# Fitting a helical minibinder to a glyoxalase-family protein

The surface covered by the binder was formed mainly by two helical stretches of the target and the loops beside them, with exposed nonpolar side chains set among charged and polar ones. The target was a Eubacteriales protein of the glyoxalase/bleomycin resistance protein/dioxygenase superfamily, and the binder was an 84-residue minibinder. However plausible, the structures and binding effects described here were computed, not measured.

Target sequence: MITLKKMQHIGIIVPDAGLCAKWYIEHSGFKEKAEFHHEGSRVKFVYSADAGILCELIQRPQGSDDAQRAQLTGGWIDHIAYEVEDIEKEFETAKAEKLDIIEGIVEIPGFWEAGFQYFLVRSPGGEKVEYCKVL

Starting binder sequence: MRELLEAQIKRQVTFSKLVAKSGTESDKKDLFNYLKNSFEAAGLKVDEESVMKVFELLYNNGDDPEVVEKAMEIVLKADEEANQ

Here is the predicted structure of the unmutated complex.
Amino acid sequence: MITLKKMQHIGIIVPDAGLCAKWYIEHSGFKEKAEFHHEGSRVKFVYSADAGILCELIQRPQGSDDAQRAQLTGGWIDHIAYEVEDIEKEFETAKAEKLDIIEGIVEIPGFWEAGFQYFLVRSPGGEKVEYCKVL
Amino acid sequence: MRELLEAQIKRQVTFSKLVAKSGTESDKKDLFNYLKNSFEAAGLKVDEESVMKVFELLYNNGDDPEVVEKAMEIVLKADEEANQ
């Protein structure tokens, strides 16, 4: 069984990360937390201390299926990410339990101060679940 | 299609008000590209001049209760003319 420490973020596909972040900041009391670029995606994090929620606003590369869908019908919640204590151990647990691992372990050295690791599984319901570690 | 376009234009009005109130020139460029990309995603053929016209209409007149309908008329006319 994978052991969780806390919810780390909610990943949201949006048509424009800058505009959507501005809306969250203006109307819901969020603050800008970070911005990263990864594999052609623009990613903005906005955080509400009062709600304890970190939102990852993901703008996929122009021309991708996700970008086209977001621009046509609006964004959607893509995944919820849970921080784990030992990502290598939990990845082995996911393999041992035969979870549907769709990506990982991925390391992004440019995220946060010292990098970020994650893996993704797909639930039987079809939603993505992320297990992550801020390095 | 018309309902999807209306929803897109309403979102543009919302973002236009935000950028007009407190946005940078970079935010304004993002806003223009967002509008243009929305038309492309919808498969609408809207010439650059018409995109700019809609952009300026929505950016400067966000409080006009008729602005969404006015913008839709411009977009649909431009698309119709492009398909002739």
């Amino acid at each position: 069984m994978i052991t969780l420490k806390k919810m780390q973020h909610i990943g949201i596909i949006v048509p424009d990360a800058g505009l959507c972040a501005k809306w969250y900041i203006e109307h819901s009391g969020f603050k800008e937390k970070a911005e990263f670029h990864h594999e052609g995606s623009r990613v903005k994090f906005v955080y509400s201390a009062d709600a304890g929620i970190l939102c990852e606003l993901i703008q996929r590369p122009q021309g991708s299926d996700d970008a086209q869908r977001a621009q046509l019908t609006g964004g959607w919640i893509d995944h919820i990410a849970y921080e784990v204590e030992d990502i290598e151990k939990e990845f082995e647990t996911a393999k041992a339990e035969k979870l549907d691992i769709i990506e990982g372990i991925v390391e992004i050295p440019g995220f946060w101060e010292a990098g970020f690791q994650y893996f993704l599984v797909r639930s039987p319901g079809g939603e993505k679940v992320e297990y992550c570690k801020v390095l | 299609m018309r309902e999807l376009l209306e929803a897109q234009i309403k979102r543009q009005v919302t973002f236009s008000k935000l950028v007009a109130k407190s946005g940078t020139e970079s935010d304004k460029k993002d806003l223009f590209n967002y509008l243009k990309n929305s038309f492309e995603a919808a498969g609408l053929k809207v010439d650059e001049e018409s995109v700019m016209k809609v952009f300026e209409l929505l950016y400067n007149n966000g409080d006009d209760p008729e602005v969404v309908e006015k913008a839709m008329e411009i977009v649909l006319k431009a698309d119709e003319e492009a398909n002739q």

In the starting design, the binder's first helix reached from target Gln71 and Leu72 across Leu19 and Cys20 to Lys22, Trp23 and Glu26. Its second helix also covered target Leu19 and met Pro15, Arg42, Gln62 and Gln71. Each new design was made from the best design so far and compared with it.

## Leu18 to Met

Mutating Leu18 to Met in the binder's first helix gave a far better predicted binder. Leucine had rested against target Lys22, Trp23 and Glu26, and methionine kept Lys22 and Trp23. Nearby, binder Ser22 gained a hydrogen bond to target Glu26, and binder Asp27 a salt bridge to target Lys22. Binder Lys21 lost its salt bridge to Glu26, while Phe15 and Ala41 parted from target Cys20 and Leu72, respectively. The flexible, unbranched methionine may have let its neighbours settle more favorably. It was carried forward.

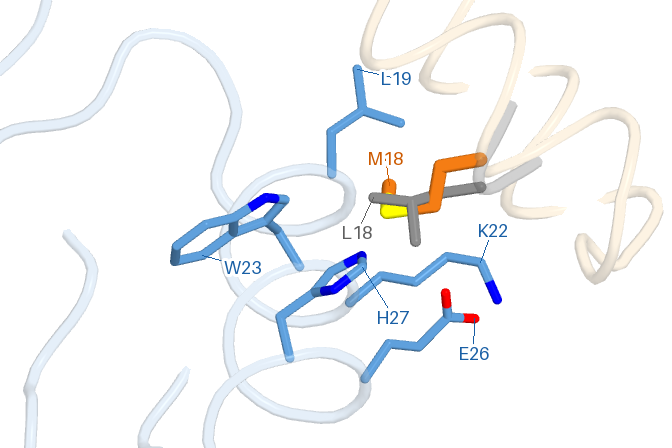
Leu18 to Met beside target Leu19, Lys22, Trp23 and Glu26, with the old side chain gray, the new one orange and target residues blue. The close-ups each come from a single predicted structure, whose polar contacts are dashed; the text goes by what most predictions agree on, which may be fewer bonds.

## Asp30 to Arg

The design with Asp30 to Arg, in the second helix, came out far behind in the prediction. Aspartate had lain against target Leu19 and formed a salt bridge with Arg42, although it was also near the like-charged Asp16. With arginine, the binder could not be placed reliably. Exchanging attraction to Arg42 for repulsion may have outweighed any relief near Asp16.

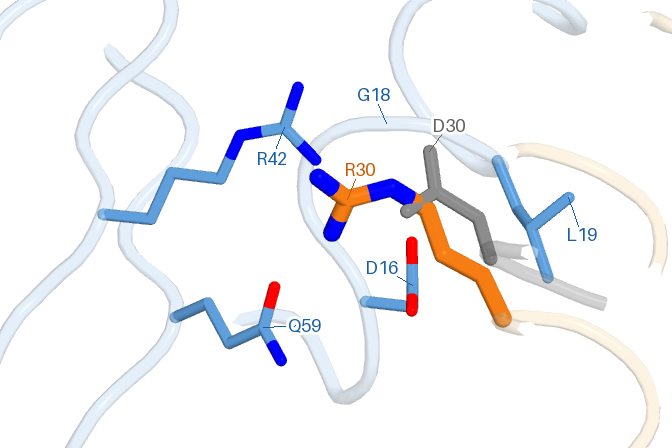
Asp30 to Arg, with target Asp16, Leu19 and Arg42.

## Asp30 to Trp

At the same position, Asp30 to Trp was also predicted to be severely damaging, and again no dependable binding arrangement emerged. Tryptophan is uncharged, so repulsion alone could not explain both results. Both replacements were larger and removed the carboxylate that paired with target Arg42, suggesting a need for a small acidic residue. Asp30 stayed.

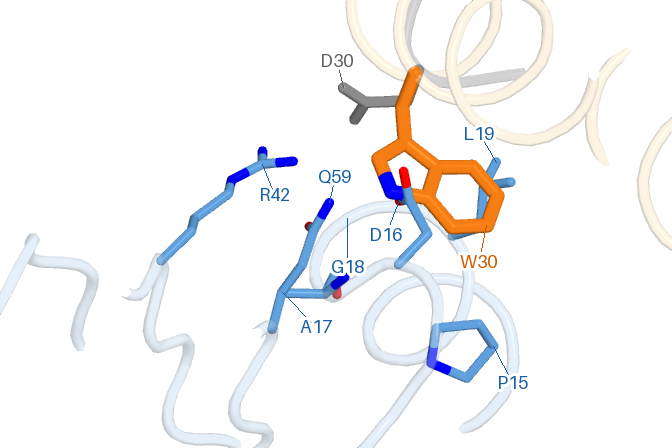
Asp30 to Trp, overlaid on the earlier design's pose, near target Pro15, Asp16, Leu19 and Arg42.

## Gln8 to Met and Tyr59 to Lys

Together, Gln8 to Met in the first helix and Tyr59 to Lys in the third came out ahead in the prediction. Methionine gave up glutamine's hydrogen bond to the backbone of target Gln71 but remained against Leu72, a suitable nonpolar partner. Position 59 had no consistent target contact before or after. Binder Arg11 gained contact with target Thr73 and Phe15 regained target Cys20, while Asn37 lost its hydrogen bond to target Gln62. Neither mutation was tried alone, so the credit could not be assigned. Both were carried forward with Met18.

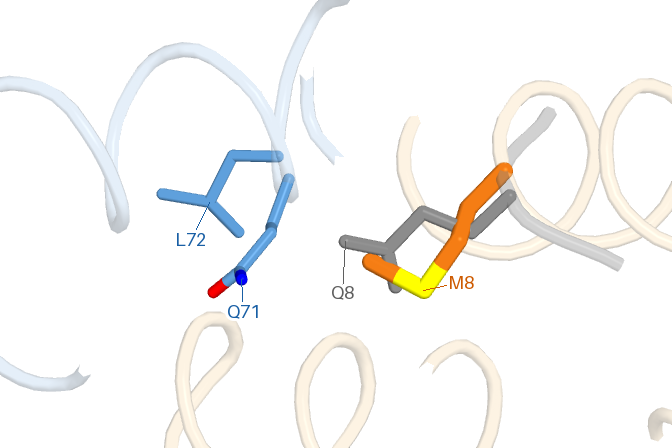
Gln8 to Met beside target Gln71 and Leu72.

## Met8 to Phe

Changing the new Met8 to Phe was expected to hurt greatly. Where methionine had leaned on target Leu72, phenylalanine only grazed Gln71, and binder Ala41 lost a backbone hydrogen bond to target Gln68. Nonpolar character was apparently not enough, perhaps because a rigid ring could not follow the surface as a flexible chain did.

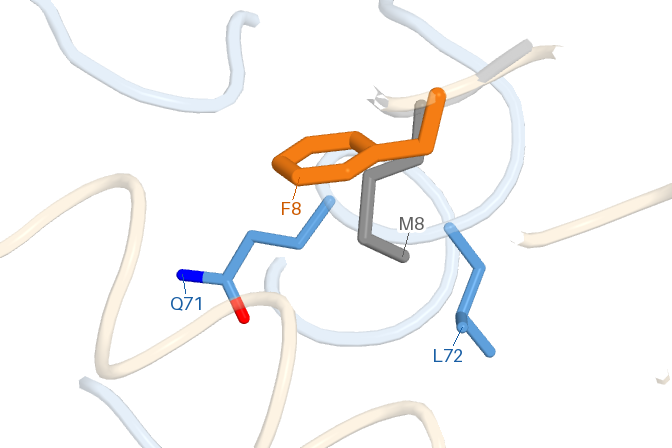
Met8 to Phe, with target Gln71 and Leu72.

## Arg11 to Gln

Arg11 to Gln, in the first helix, made a poorer predicted binder. Arginine had donated a hydrogen bond to the backbone of target Leu72 and lain along Thr73. Glutamine merely brushed target Pro15, Ala70 and Gly74. Although also a hydrogen-bond donor, it probably lacked the reach to take arginine's place.

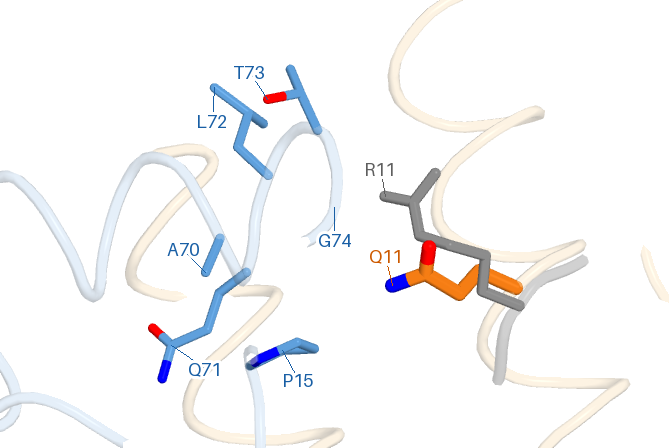
Arg11 to Gln among target Pro15, Ala70, Leu72, Thr73 and Gly74.

## Phe15 to Met

One turn further along the first helix, Phe15 to Met came out behind in the prediction. The ring had covered target Leu19 and Cys20, whereas methionine reached only Leu19. Binder Asn37 recovered its hydrogen bond to target Gln62, but Ala41 lost its bond to target Gln68. The narrower side chain probably covered this nonpolar patch less completely.

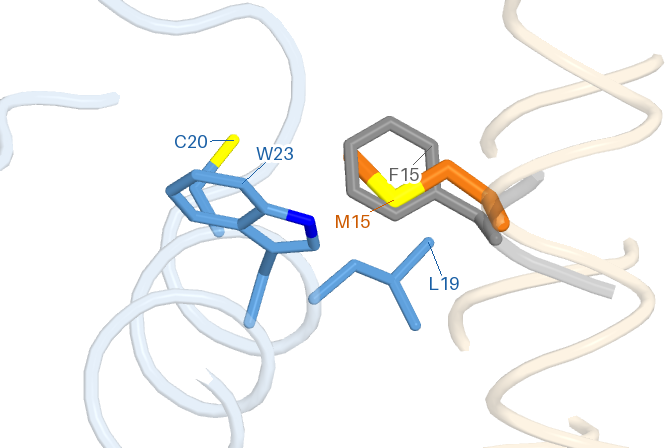
Phe15 to Met near target Leu19, Cys20 and Trp23.

## Leu4 to Ile

Leu4 to Ile, near the start of the first helix, was predicted to be tolerated, leaving the design about level with the best so far. Leucine had sat against target Leu72, and its isomer made only glancing contact there. A close fit at this edge of the interface seemed to matter little. Leu4 was retained.

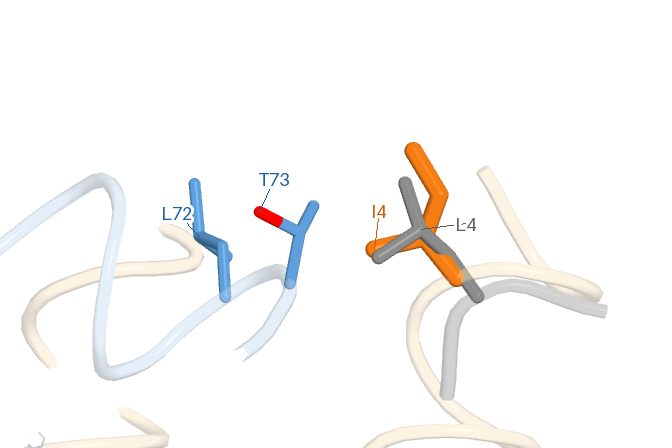
Leu4 to Ile beside target Leu72 and Thr73.

## Arg11 to Pro and Phe15 to His

Combining Arg11 to Pro with Phe15 to His produced a far poorer predicted binder. The original residues had engaged target Leu72 and Thr73, and Leu19 and Cys20, respectively, but the variant's placement was too uncertain to assign contacts. Proline may have disrupted the first helix, and histidine offered a polar ring to a nonpolar patch. Their effects could not be separated.

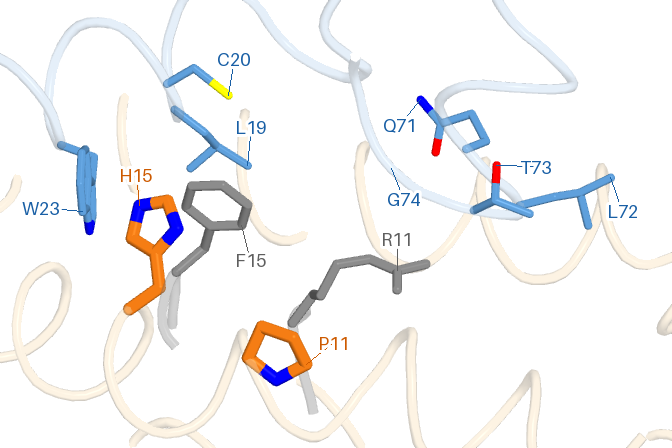
Arg11 to Pro and Phe15 to His, with target Leu19, Cys20, Leu72 and Thr73.

## Arg11 to Tyr and Gly23 to Lys

Arg11 to Tyr, paired with Gly23 to Lys in the loop after the first helix, was predicted to be highly damaging. Tyrosine kept none of arginine's contacts, and lysine lost glycine's faint touch on target Lys22. Neighbouring binder Ser22 lost its backbone hydrogen bond to Lys22 and its bond to target Glu26. Replacing a flexible glycine may have reshaped the loop, though either mutation could have caused the decline.

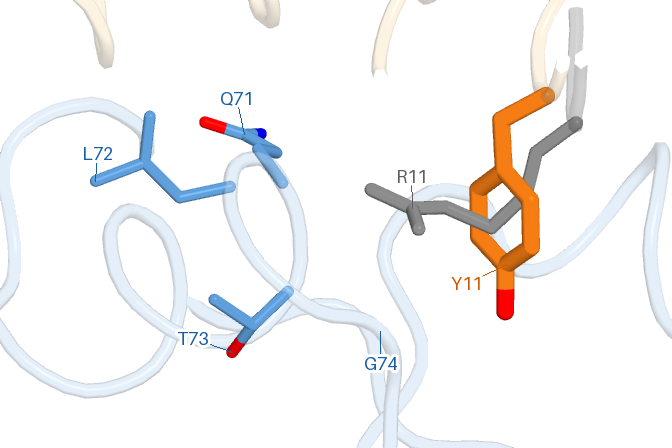
Arg11 to Tyr near target Gln71, Leu72, Thr73 and Gly74.

## Phe15 to Leu

With Phe15 to Leu, the design fell far behind in the prediction. Like methionine, leucine held target Leu19 but not Cys20. Binder Arg11 also lost target Thr73, and Ala41 its bond to target Gln68, while binder Asn37 and Ser38 gained hydrogen bonds to target Gln62 and Gln71. The result again suggested a preference for a broad nonpolar ring, although the contacts did not clearly explain why leucine cost more than methionine.

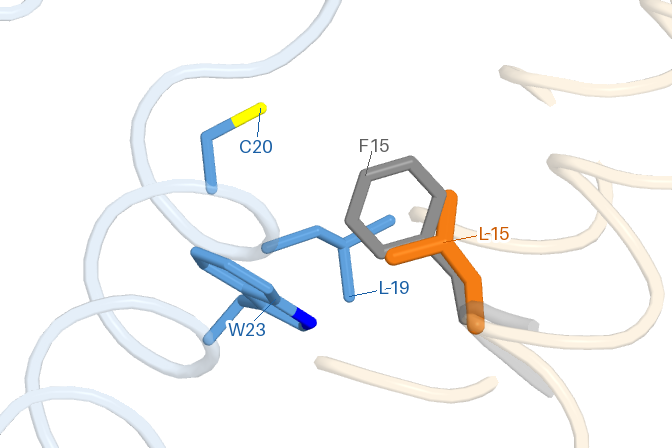
Phe15 to Leu beside target Leu19, Cys20 and Trp23.

## Met18 to Gln and Glu40 to Asp

Met18 to Gln in the first helix and Glu40 to Asp in the second were together expected to hurt badly. In the best design so far, methionine touched target Leu19, Lys22 and Trp23. Glutamine stayed against Lys22 and Trp23 and added hydrogen bonds to the target backbone at Leu19 and Trp23. The shorter Asp40 lost a marginal contact with target Gln62. The new bonds may not have repaid the cost of removing an amide from water, but neither mutation was isolated.

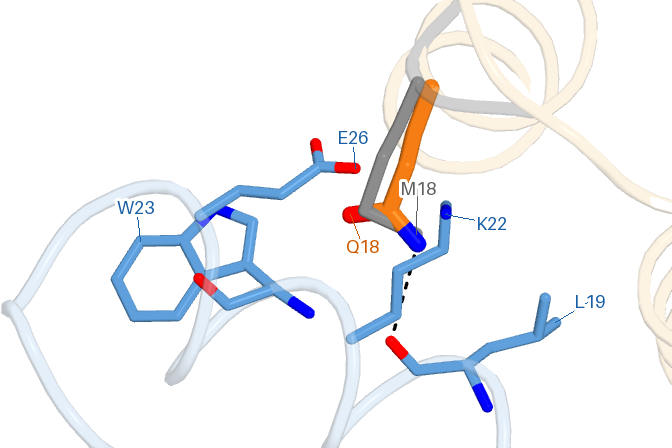
Met18 to Gln among target Leu19, Lys22, Trp23 and Glu26.

## Arg11 to Thr and Met18 to Glu

The first-helix mutations Arg11 to Thr and Met18 to Glu yielded a much poorer predicted binder. Threonine made no lasting contact with the target. Glutamate left methionine's patch for a hydrogen bond and contact with target His27, bringing its charge close to target Glu26. Both that repulsion and the loss of arginine's reach could have contributed.

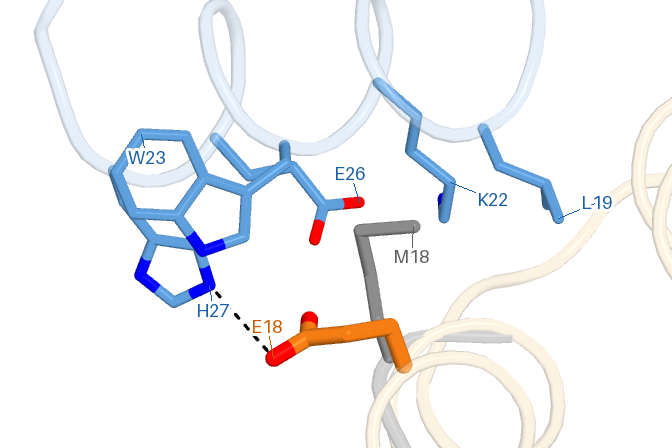
Met18 to Glu, with target Lys22, Trp23, Glu26 and His27.

## Ala41 to Asp

In the second helix, Ala41 to Asp was predicted to be damaging. Alanine had nestled against target Gln68 and made a backbone hydrogen bond to it. Aspartate touched target Gln68 and Gln71 and bonded instead to the backbone of Gly63. Other contacts formed with target Gln62 and Gln71, but binder Arg11 parted from target Thr73, and binder Leu31 from target Leu19. The larger, charged residue may have shifted the binder at the expense of its packing.

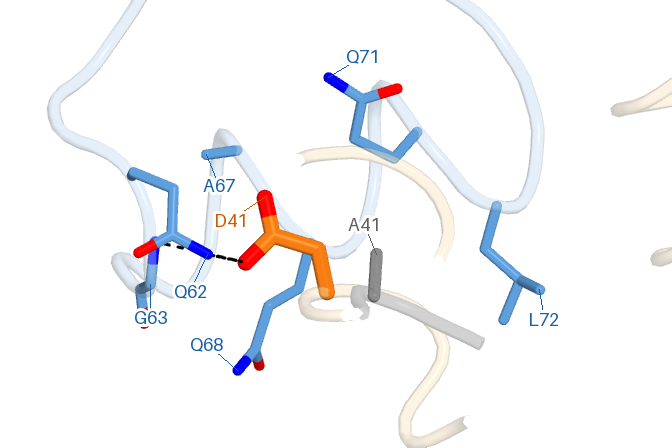
Ala41 to Asp near target Gln62, Gly63, Gln68 and Gln71.

## Arg11 to Ala

Trimming Arg11 to Ala put the design far behind in the prediction. The hydrogen bond to target Leu72 and the contact with Thr73 both vanished, and a restored bond from binder Asn37 to target Gln62 did not compensate. With no accompanying mutation, and with alanine well suited to a helix, the result pointed to the arginine side chain itself as important.

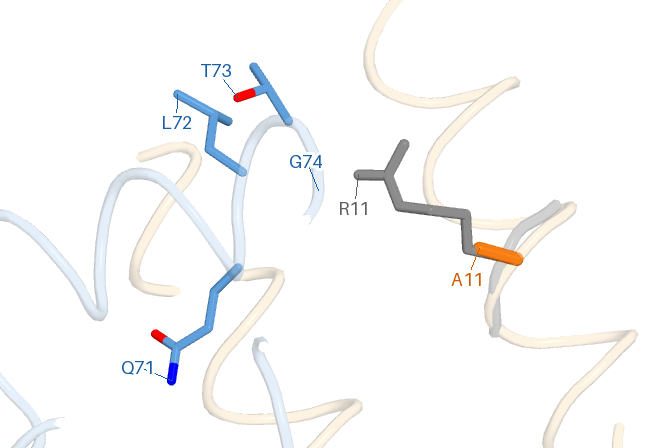
Arg11 to Ala beside target Gln71, Leu72, Thr73 and Gly74.

## Asn37 to Thr

Asn37 to Thr, in the second helix, was expected to hurt. Threonine preserved the contact with target Gln62 and added a hydrogen bond to Gln71, while binder Tyr34 lost touch with target Asp16. These contacts offered no clear explanation, though threonine's branching next to the backbone may have suited the site poorly.

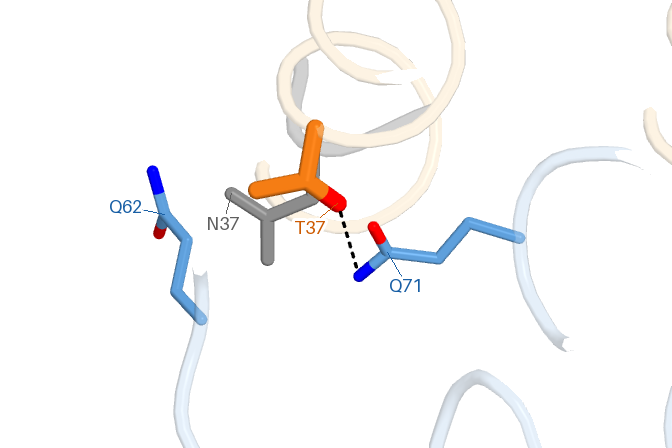
Asn37 to Thr, with target Gln62 and Gln71.

## The resulting design

The best design overall carried Gln8 to Met, Leu18 to Met and Tyr59 to Lys, and was a far better predicted binder than the starting design.

Final binder sequence: MRELLEAMIKRQVTFSKMVAKSGTESDKKDLFNYLKNSFEAAGLKVDEESVMKVFELLKNNGDDPEVVEKAMEIVLKADEEANQ

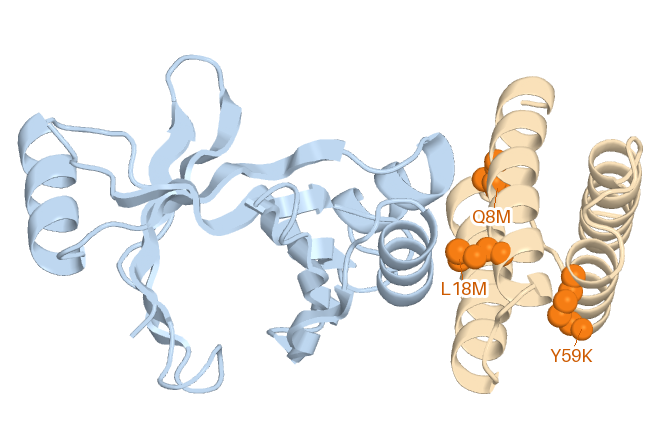
The whole final complex, with the target pale blue, the binder pale orange and the side chains that differ from the start as orange spheres.

## What this target wanted from a binder

The predictions favored nonpolar cover around target Leu19: a phenyl ring at binder position 15 that also reached Cys20, and a flexible methionine at 18 against target Lys22 and Trp23. Binder Leu31 and Tyr34, never varied, completed that cover. Around target Leu72, they favored methionine over phenylalanine at binder position 8 and the long reach of arginine at 11, while position 4 accepted leucine or isoleucine.

Among polar contacts, the favored design paired binder Asp30 with target Arg42, Asp27 with target Lys22, and Ser22 with target Lys22 and Glu26, and kept asparagine at 37 and a small alanine at 41. The predictions argued against bulky, nonacidic residues at 30, replacing Arg11 or Phe15, and, less certainly, polar residues at 18. Extra hydrogen bonds did not by themselves make a better predicted binder, particularly when existing packing was lost.